Exploring an antibody interface with a bacterial YlxR family protein

The starting design is an antibody Fv, a heavy-chain and a light-chain variable domain, modelled against a bacterial YlxR family protein. All structures and effects described here come from computation, with nothing measured in the lab.

Target sequence: MSRRKILRRCVVCRRVGDREEFFRIVRKKDGELVFDPGFREFGRSAYICKRRECIEKVFRKRKLEKSLRVDSINKEIKEKLKKEMLTYIKEVKDEKTKSI

Starting design: VH: QVQLQQSDAELVKPGASVKISCKASGYFFRLHNMHWVKQKPEQGLEWIGYIFEFLDRIKYNEKFKGKATLTADKSSSTAYMQLNSLTSEDSAVYFCKMDGKNYWGQGTTLTVSS VL: DIVMTQSQKFMSTSLGNRVSVTCKASQNVEDDLAWFQQKPGQSPKTLIYSASTRQSGVPDRFTGSGSGTDFTLTINNVQSEDLAEYFCQQSFGSTDTFGGGTKLEIK

Co-folded model of the target and the binder:
Amino acid sequence: MSRRKILRRCVVCRRVGDREEFFRIVRKKDGELVFDPGFREFGRSAYICKRRECIEKVFRKRKLEKSLRVDSINKEIKEKLKKEMLTYIKEVKDEKTKSI
Amino acid sequence: QVQLQQSDAELVKPGASVKISCKASGYFFRLHNMHWVKQKPEQGLEWIGYIFEFLDRIKYNEKFKGKATLTADKSSSTAYMQLNSLTSEDSAVYFCKMDGKNYWGQGTTLTVSS
Amino acid sequence: DIVMTQSQKFMSTSLGNRVSVTCKASQNVEDDLAWFQQKPGQSPKTLIYSASTRQSGVPDRFTGSGSGTDFTLTINNVQSEDLAEYFCQQSFGSTDTFGGGTKLEIK
């Protein structure tokens, strides 16, 4: 892989692209899972397309757990992460509707 | 298109506090980190921290914990930095900066004079 | 903190020449590296982000290259308006840090 451009792959659909094309979920050293759309957190990461289909599917069939190498993820944490990603997409859409 | 408009220059006495504003337009204010940077007259740029309004996430450079307080107002798309217990070492130009594409505000000069 | 070193504080060149400004990180910063230009009394202007991505509105004679620890800003066909100071910044670490700057003079 070229060190000048770091490419990422969606956990769900396996599409490859620049990191900015994806949402990032990070497993921090203390085990906390965080939504990191700004790429500022440290830890093992999972990348997901900024599309509802991928966001919904990443929480199925242990895709996120396998990507982050964790045994299980609490249902409340999965719901929080899903809500954050879907709300982000909604705010982007709403702002585009309001923009000139 | 992206515009970061900062508040006017300040002249203050030692021991006072000041609150510098940075009004954003032309992008989605809540969805990008807003950074603050200090530049001393003899040069040198220091990162102060950022605020990410969407997730209420604030990060500080350790050197500025207790000196700076970062806040934001989503309704006005304005970020704020309060500097406390001012000394002459705080005299500098302070910039806000949008994360990602790194757009900069015009700067706010703070002069702390005895 | 990650130390960013710009070993050349001053550089002098002629109009039309090619100049390279270097920046070295004390540890791997991947491609989380930006270049900006600052003229006296003005705010910094971002030229390059993500090591090699040109900011909108920046002439294509400015190019960024490198990754990891060694980075270069190249200015081809230097113009009179390129008289400025150039800084690198890493955003990989927990604390963002800046290089000390390189002042470009045009003789």

Residues are numbered sequentially along each chain, not by an antibody scheme. Heavy-chain F28, R30, L31, F54 and L55 lie along a target helix running through E84 to E95. The neighboring target loop offers P37 to heavy-chain F52, E41 to heavy-chain R57 and K59, and F42 to light-chain F92. Its R40 reaches between the antibody chains, meeting heavy-chain H35, Y50 and D99 and light-chain D96. Light-chain D32 pairs with target R19. This design is the initial running best, against which mutants are built and compared.

The first mutant, light-chain S94->M in CDR-L3, is predicted to leave the stability of the complex about the same. Serine only grazes target F42, while the longer methionine rests against the ring. The added nonpolar contact brings no clear benefit, so serine stays.

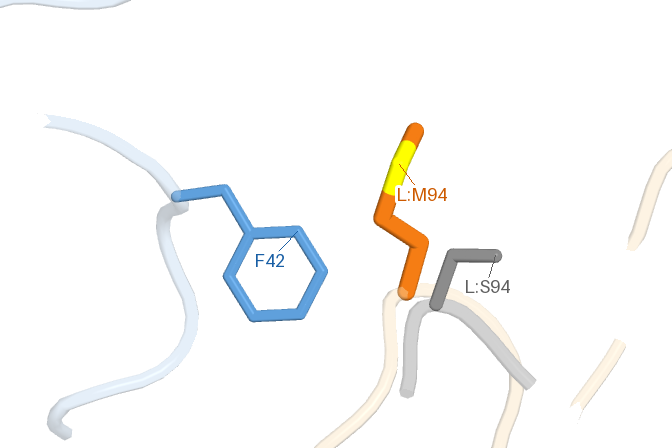
Light-chain S94->M beside target F42, with the old side chain gray, the new one orange and target residues blue, as in all the close-ups. In every panel, a dashed line is a polar contact in that particular model; only those that persist from model to model count as bonds in the text.

Heavy-chain F54->Q, in CDR-H2, is predicted to destabilize the complex greatly. Phenylalanine lies against T87, Y88 and E91 on the target helix, and with glutamine the antibody cannot be placed reliably. A flexible, polar amide is probably a poor replacement for a broad ring on this surface.

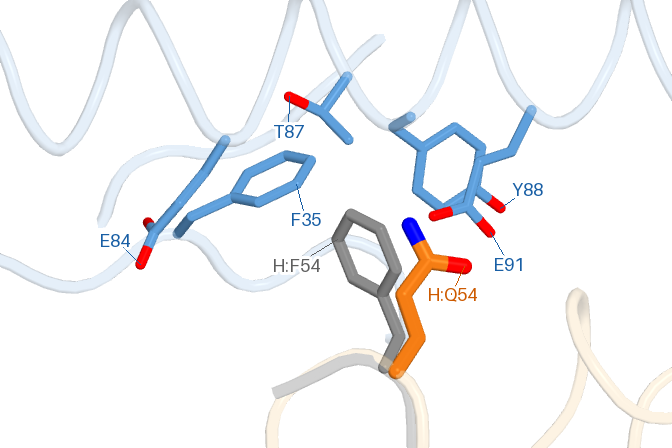
Heavy-chain F54->Q laid onto the earlier design's pose, with target F35, E84, T87, Y88 and E91.

With light-chain F92->N, in CDR-L3, predicted stability is essentially unchanged. Asparagine gives up most of the contact with target F42, but light-chain S94 now leans on that ring and heavy-chain L55 reaches target F35. These gains may offset the loss. F92 remains in the running best.

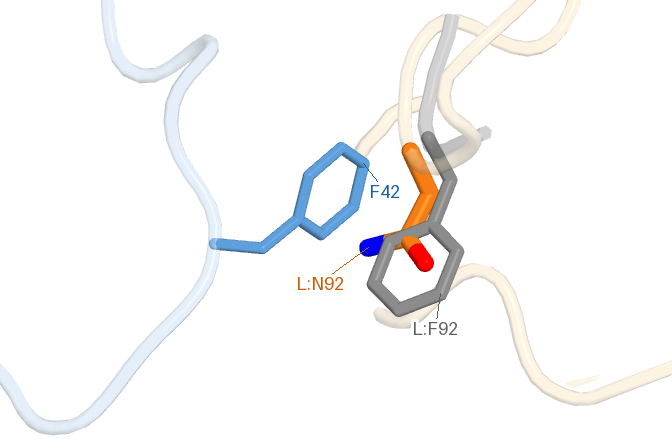
Light-chain F92->N beside target F42.

Together, the CDR-H2 substitutions heavy-chain Y50->Q and F54->D are predicted to destabilize the complex severely. They remove the rings that lay against target R40 and the helix, and no dependable binding geometry emerges. Aspartate could be repelled by target E91, though the two effects cannot be separated.

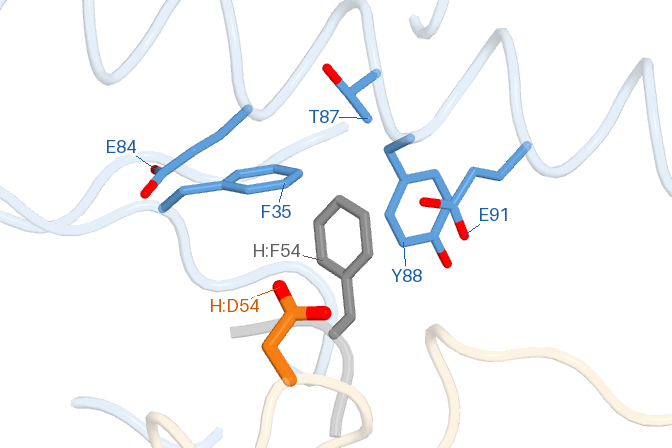
Heavy-chain F54->D laid onto the earlier design's pose, with target F35, E84, T87, Y88 and E91.

The mutant pairing heavy-chain L55->N in CDR-H2 with light-chain S91->D in CDR-L3 is predicted to destabilize the complex strongly. Leucine had rested on target E84 and serine had brushed R40, but the mutant's position is too uncertain to read new contacts. Lost nonpolar surface or an extra charge near light-chain D96 could be responsible.

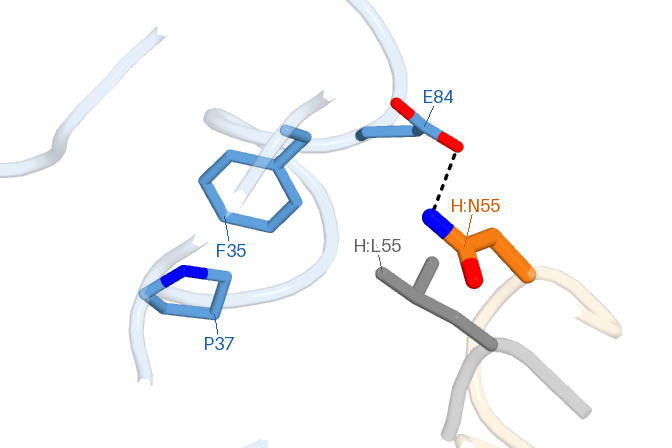
Heavy-chain L55->N with target F35, P37 and E84.

Heavy-chain L55->I with light-chain F92->Y is also predicted to destabilize the complex by a wide margin. The original side chains contact target E84 and F42 respectively, and the mutant has no trustworthy placement. Isoleucine branches closer to the backbone and tyrosine adds a hydroxyl, but the contacts do not explain why such modest changes cost so much.

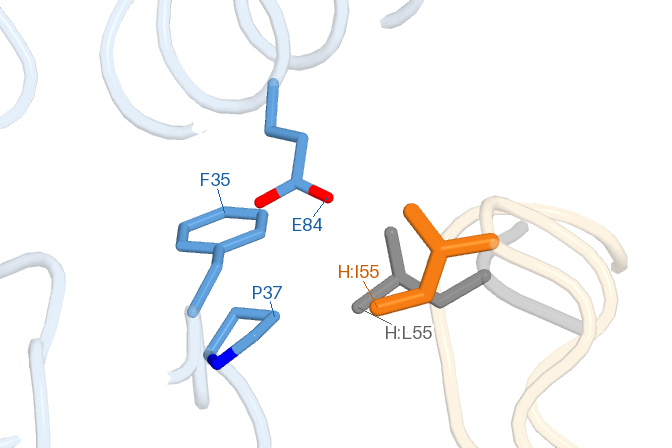
Heavy-chain L55->I with target F35, P37 and E84.

For heavy-chain D99->E, in CDR-H3, the prediction is roughly neutral. Both acids form a salt bridge with target R40, and heavy-chain L55 picks up contact with target F35. The site appears to tolerate a longer side chain with the same charge. Aspartate is kept.

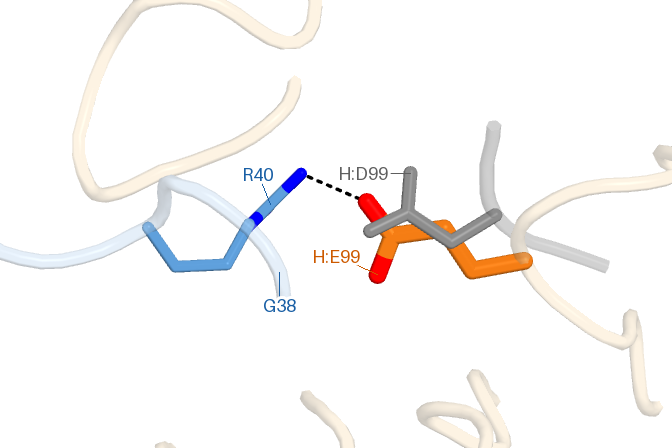
Heavy-chain D99->E with target G38 and R40.

Combining heavy-chain N33->E in CDR-H1 with light-chain S94->P is predicted to stabilize the complex. Asparagine hardly reached target R40, whereas glutamate forms a salt bridge with it, and proline sits against target F42 more fully than serine did. Heavy-chain F54 also gains target E84, and L55 gains F35 and P37. Added charge pairing, closer packing and a stiffer CDR-L3 could all contribute, so neither substitution gets sole credit. Both enter the new running best.

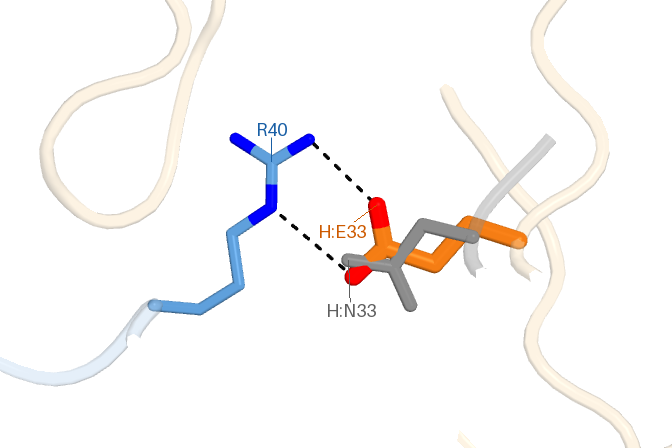
Heavy-chain N33->E beside target R40.

Light-chain D31->Y in CDR-L1, together with light-chain G93->D in CDR-L3, is predicted to destabilize the complex sharply. In the running best, D31 forms a salt bridge with target R3 and G93 makes a backbone hydrogen bond to R40. The mutant cannot be positioned with confidence. Tyrosine removes the pairing charge, and aspartate may restrict a backbone shape that glycine allows, so either could be at fault.

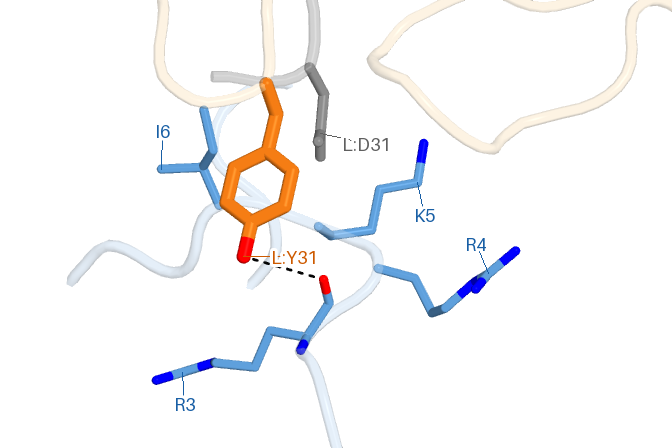
Light-chain D31->Y with target R3, R4, K5 and I6.

Heavy-chain F52->W, in CDR-H2, makes little difference to predicted stability. The larger ring keeps target P37 and extends to G38, but heavy-chain R30 loses its packing with target E91, and F54 loses target F35. Extra bulk seems to trade one contact for another, and it is not carried forward.

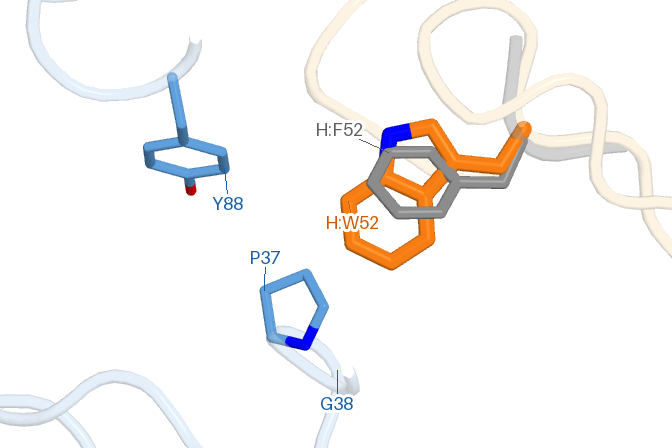
Heavy-chain F52->W with target P37, G38 and Y88.

Made on the current running best, heavy-chain F54->Q is again predicted to destabilize the complex, though less drastically. Phenylalanine here covers target F35, E84, T87, Y88 and E91, while glutamine only skims the helix residues. The salt bridge from heavy-chain R57 to target E41 also disappears. This supports the idea that the patch needs a broad nonpolar side chain.

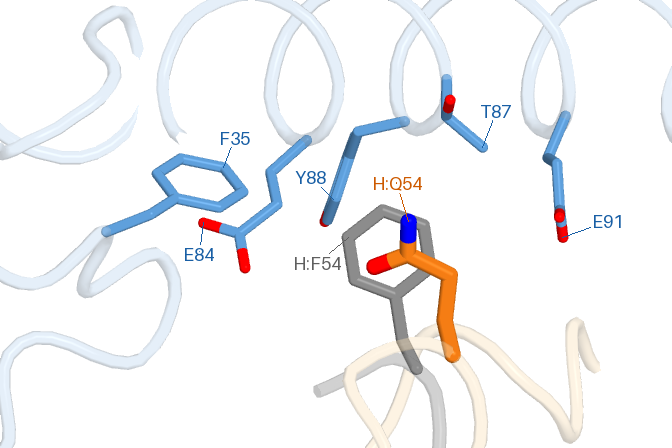
Heavy-chain F54->Q with target F35, E84, T87, Y88 and E91.

A mutant carrying heavy-chain L55->I and light-chain F92->L is predicted to destabilize the complex. Of the target residues that L55 touched, isoleucine keeps P37 but loses F35 and E84, while the new light-chain leucine scarcely reaches target F42. Heavy-chain R30 and L31 also lose packing along the helix. Shape appears to matter even among hydrophobic residues, although the cost cannot be assigned to either substitution.

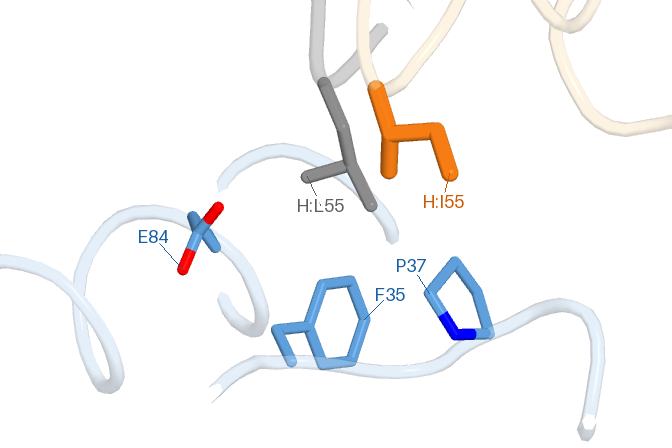
Heavy-chain L55->I with target F35, P37 and E84.

Heavy-chain F52->L is predicted to stabilize the complex. Leucine makes less contact with target P37 than phenylalanine did, and heavy-chain F54 takes up contact with that proline while leaving target E84 and T87. Heavy-chain L31 also loses target V92. The smaller side chain may give F54 room to settle, but this mixed exchange does not clearly explain the gain. L52 joins the running best.

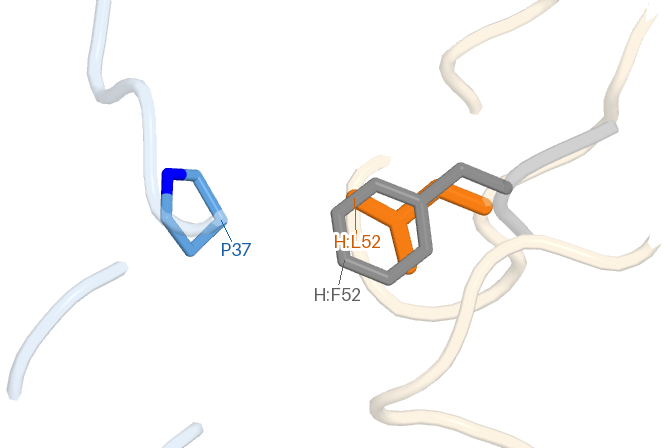
Heavy-chain F52->L beside target P37.

Next, heavy-chain R57->Y in CDR-H2 is predicted to destabilize the complex. Arginine hydrogen-bonds to the backbone of target F35, whereas tyrosine merely brushes E41. Heavy-chain H35 loses its hydrogen bond to target R40, and K59 loses its salt bridge with target E41. New packing of heavy-chain E33 on R40 and relief of a like-charge approach between K59 and target K28 apparently fail to compensate. Arginine stays.

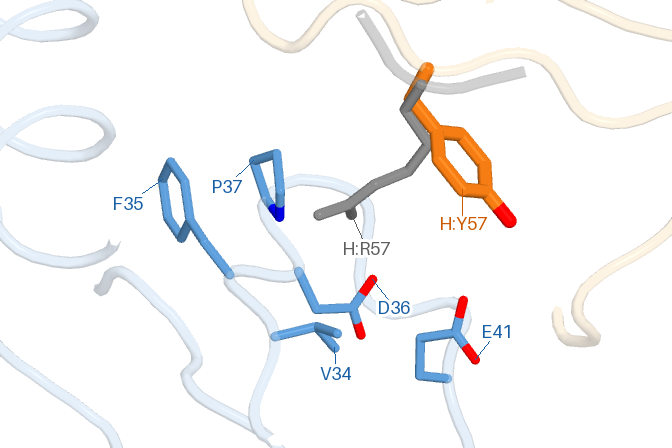
Heavy-chain R57->Y with target V34, F35, D36, P37 and E41.

Heavy-chain E33->L is predicted to stabilize the complex. Glutamate's salt bridge with target R40 gives way to leucine packing against the arginine. Heavy-chain D99 regains a salt bridge with R40 and L52 closes on target P37, while light-chain D31 loses its bridge to target R3 and light-chain S91 its backbone hydrogen bond to R40. With other acids already nearby, nonpolar cover probably serves R40 better than another charge. The substitution is kept.

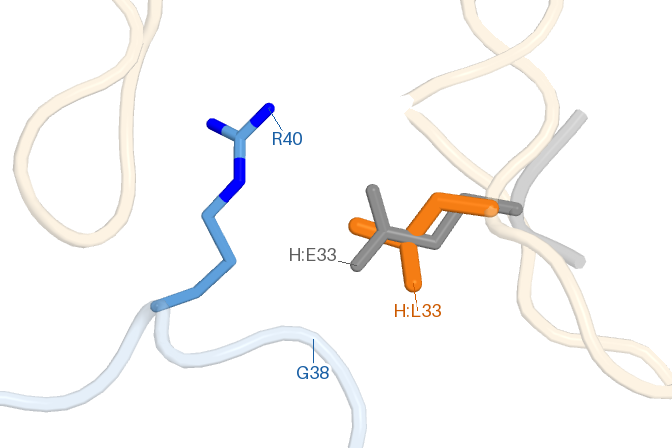
Heavy-chain E33->L with target G38 and R40.

This mutant is the overall best, differing from the start by heavy-chain N33->L and F52->L and light-chain S94->P. It is predicted to form a much more stable complex, and its interface is modelled with confidence.

Final design: VH: QVQLQQSDAELVKPGASVKISCKASGYFFRLHLMHWVKQKPEQGLEWIGYILEFLDRIKYNEKFKGKATLTADKSSSTAYMQLNSLTSEDSAVYFCKMDGKNYWGQGTTLTVSS VL: DIVMTQSQKFMSTSLGNRVSVTCKASQNVEDDLAWFQQKPGQSPKTLIYSASTRQSGVPDRFTGSGSGTDFTLTINNVQSEDLAEYFCQQSFGPTDTFGGGTKLEIK

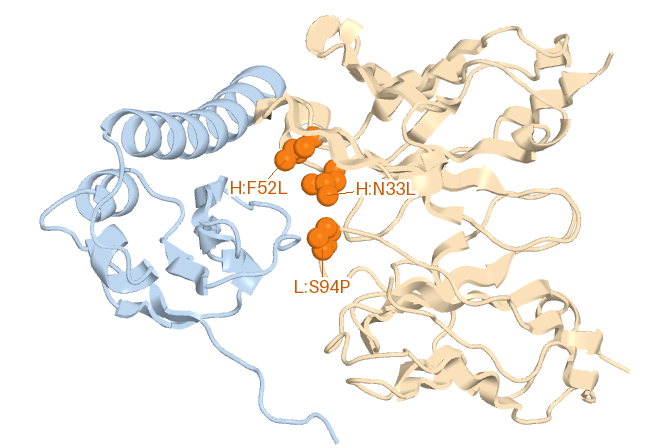
The whole final complex, with the target pale blue, the antibody pale orange and side chains that differ from the start as orange spheres.

For this target, the predictions favor surrounding R40 with both charge and nonpolar packing: acids at heavy-chain 99 and light-chain 96, a hydrogen bond from heavy-chain H35, and leucine at heavy-chain 33. Over target F35, P37 and Y88, they favor phenylalanine at heavy-chain 54, flanked by leucines at 52 and 55, though position 55 was only changed alongside other substitutions. Heavy-chain R57 supplies a long hydrogen-bond donor to the F35 backbone. Target F42 is covered by light-chain F92 and P94, with some tolerance for other side chains.

The final model also retains nonpolar heavy-chain F28 and L31 along the helix, and salt bridges from heavy-chain R30 to target E91, heavy-chain K59 to target E41, and light-chain D32 to target R19. The clearest things to avoid, according to the predictions, are a polar side chain at heavy-chain 54 and tyrosine at heavy-chain 57. Mutants adding aspartate at light-chain 91 or 93 also fare badly, though each carries a second substitution, and extra bulk at heavy-chain 52 offers no predicted gain.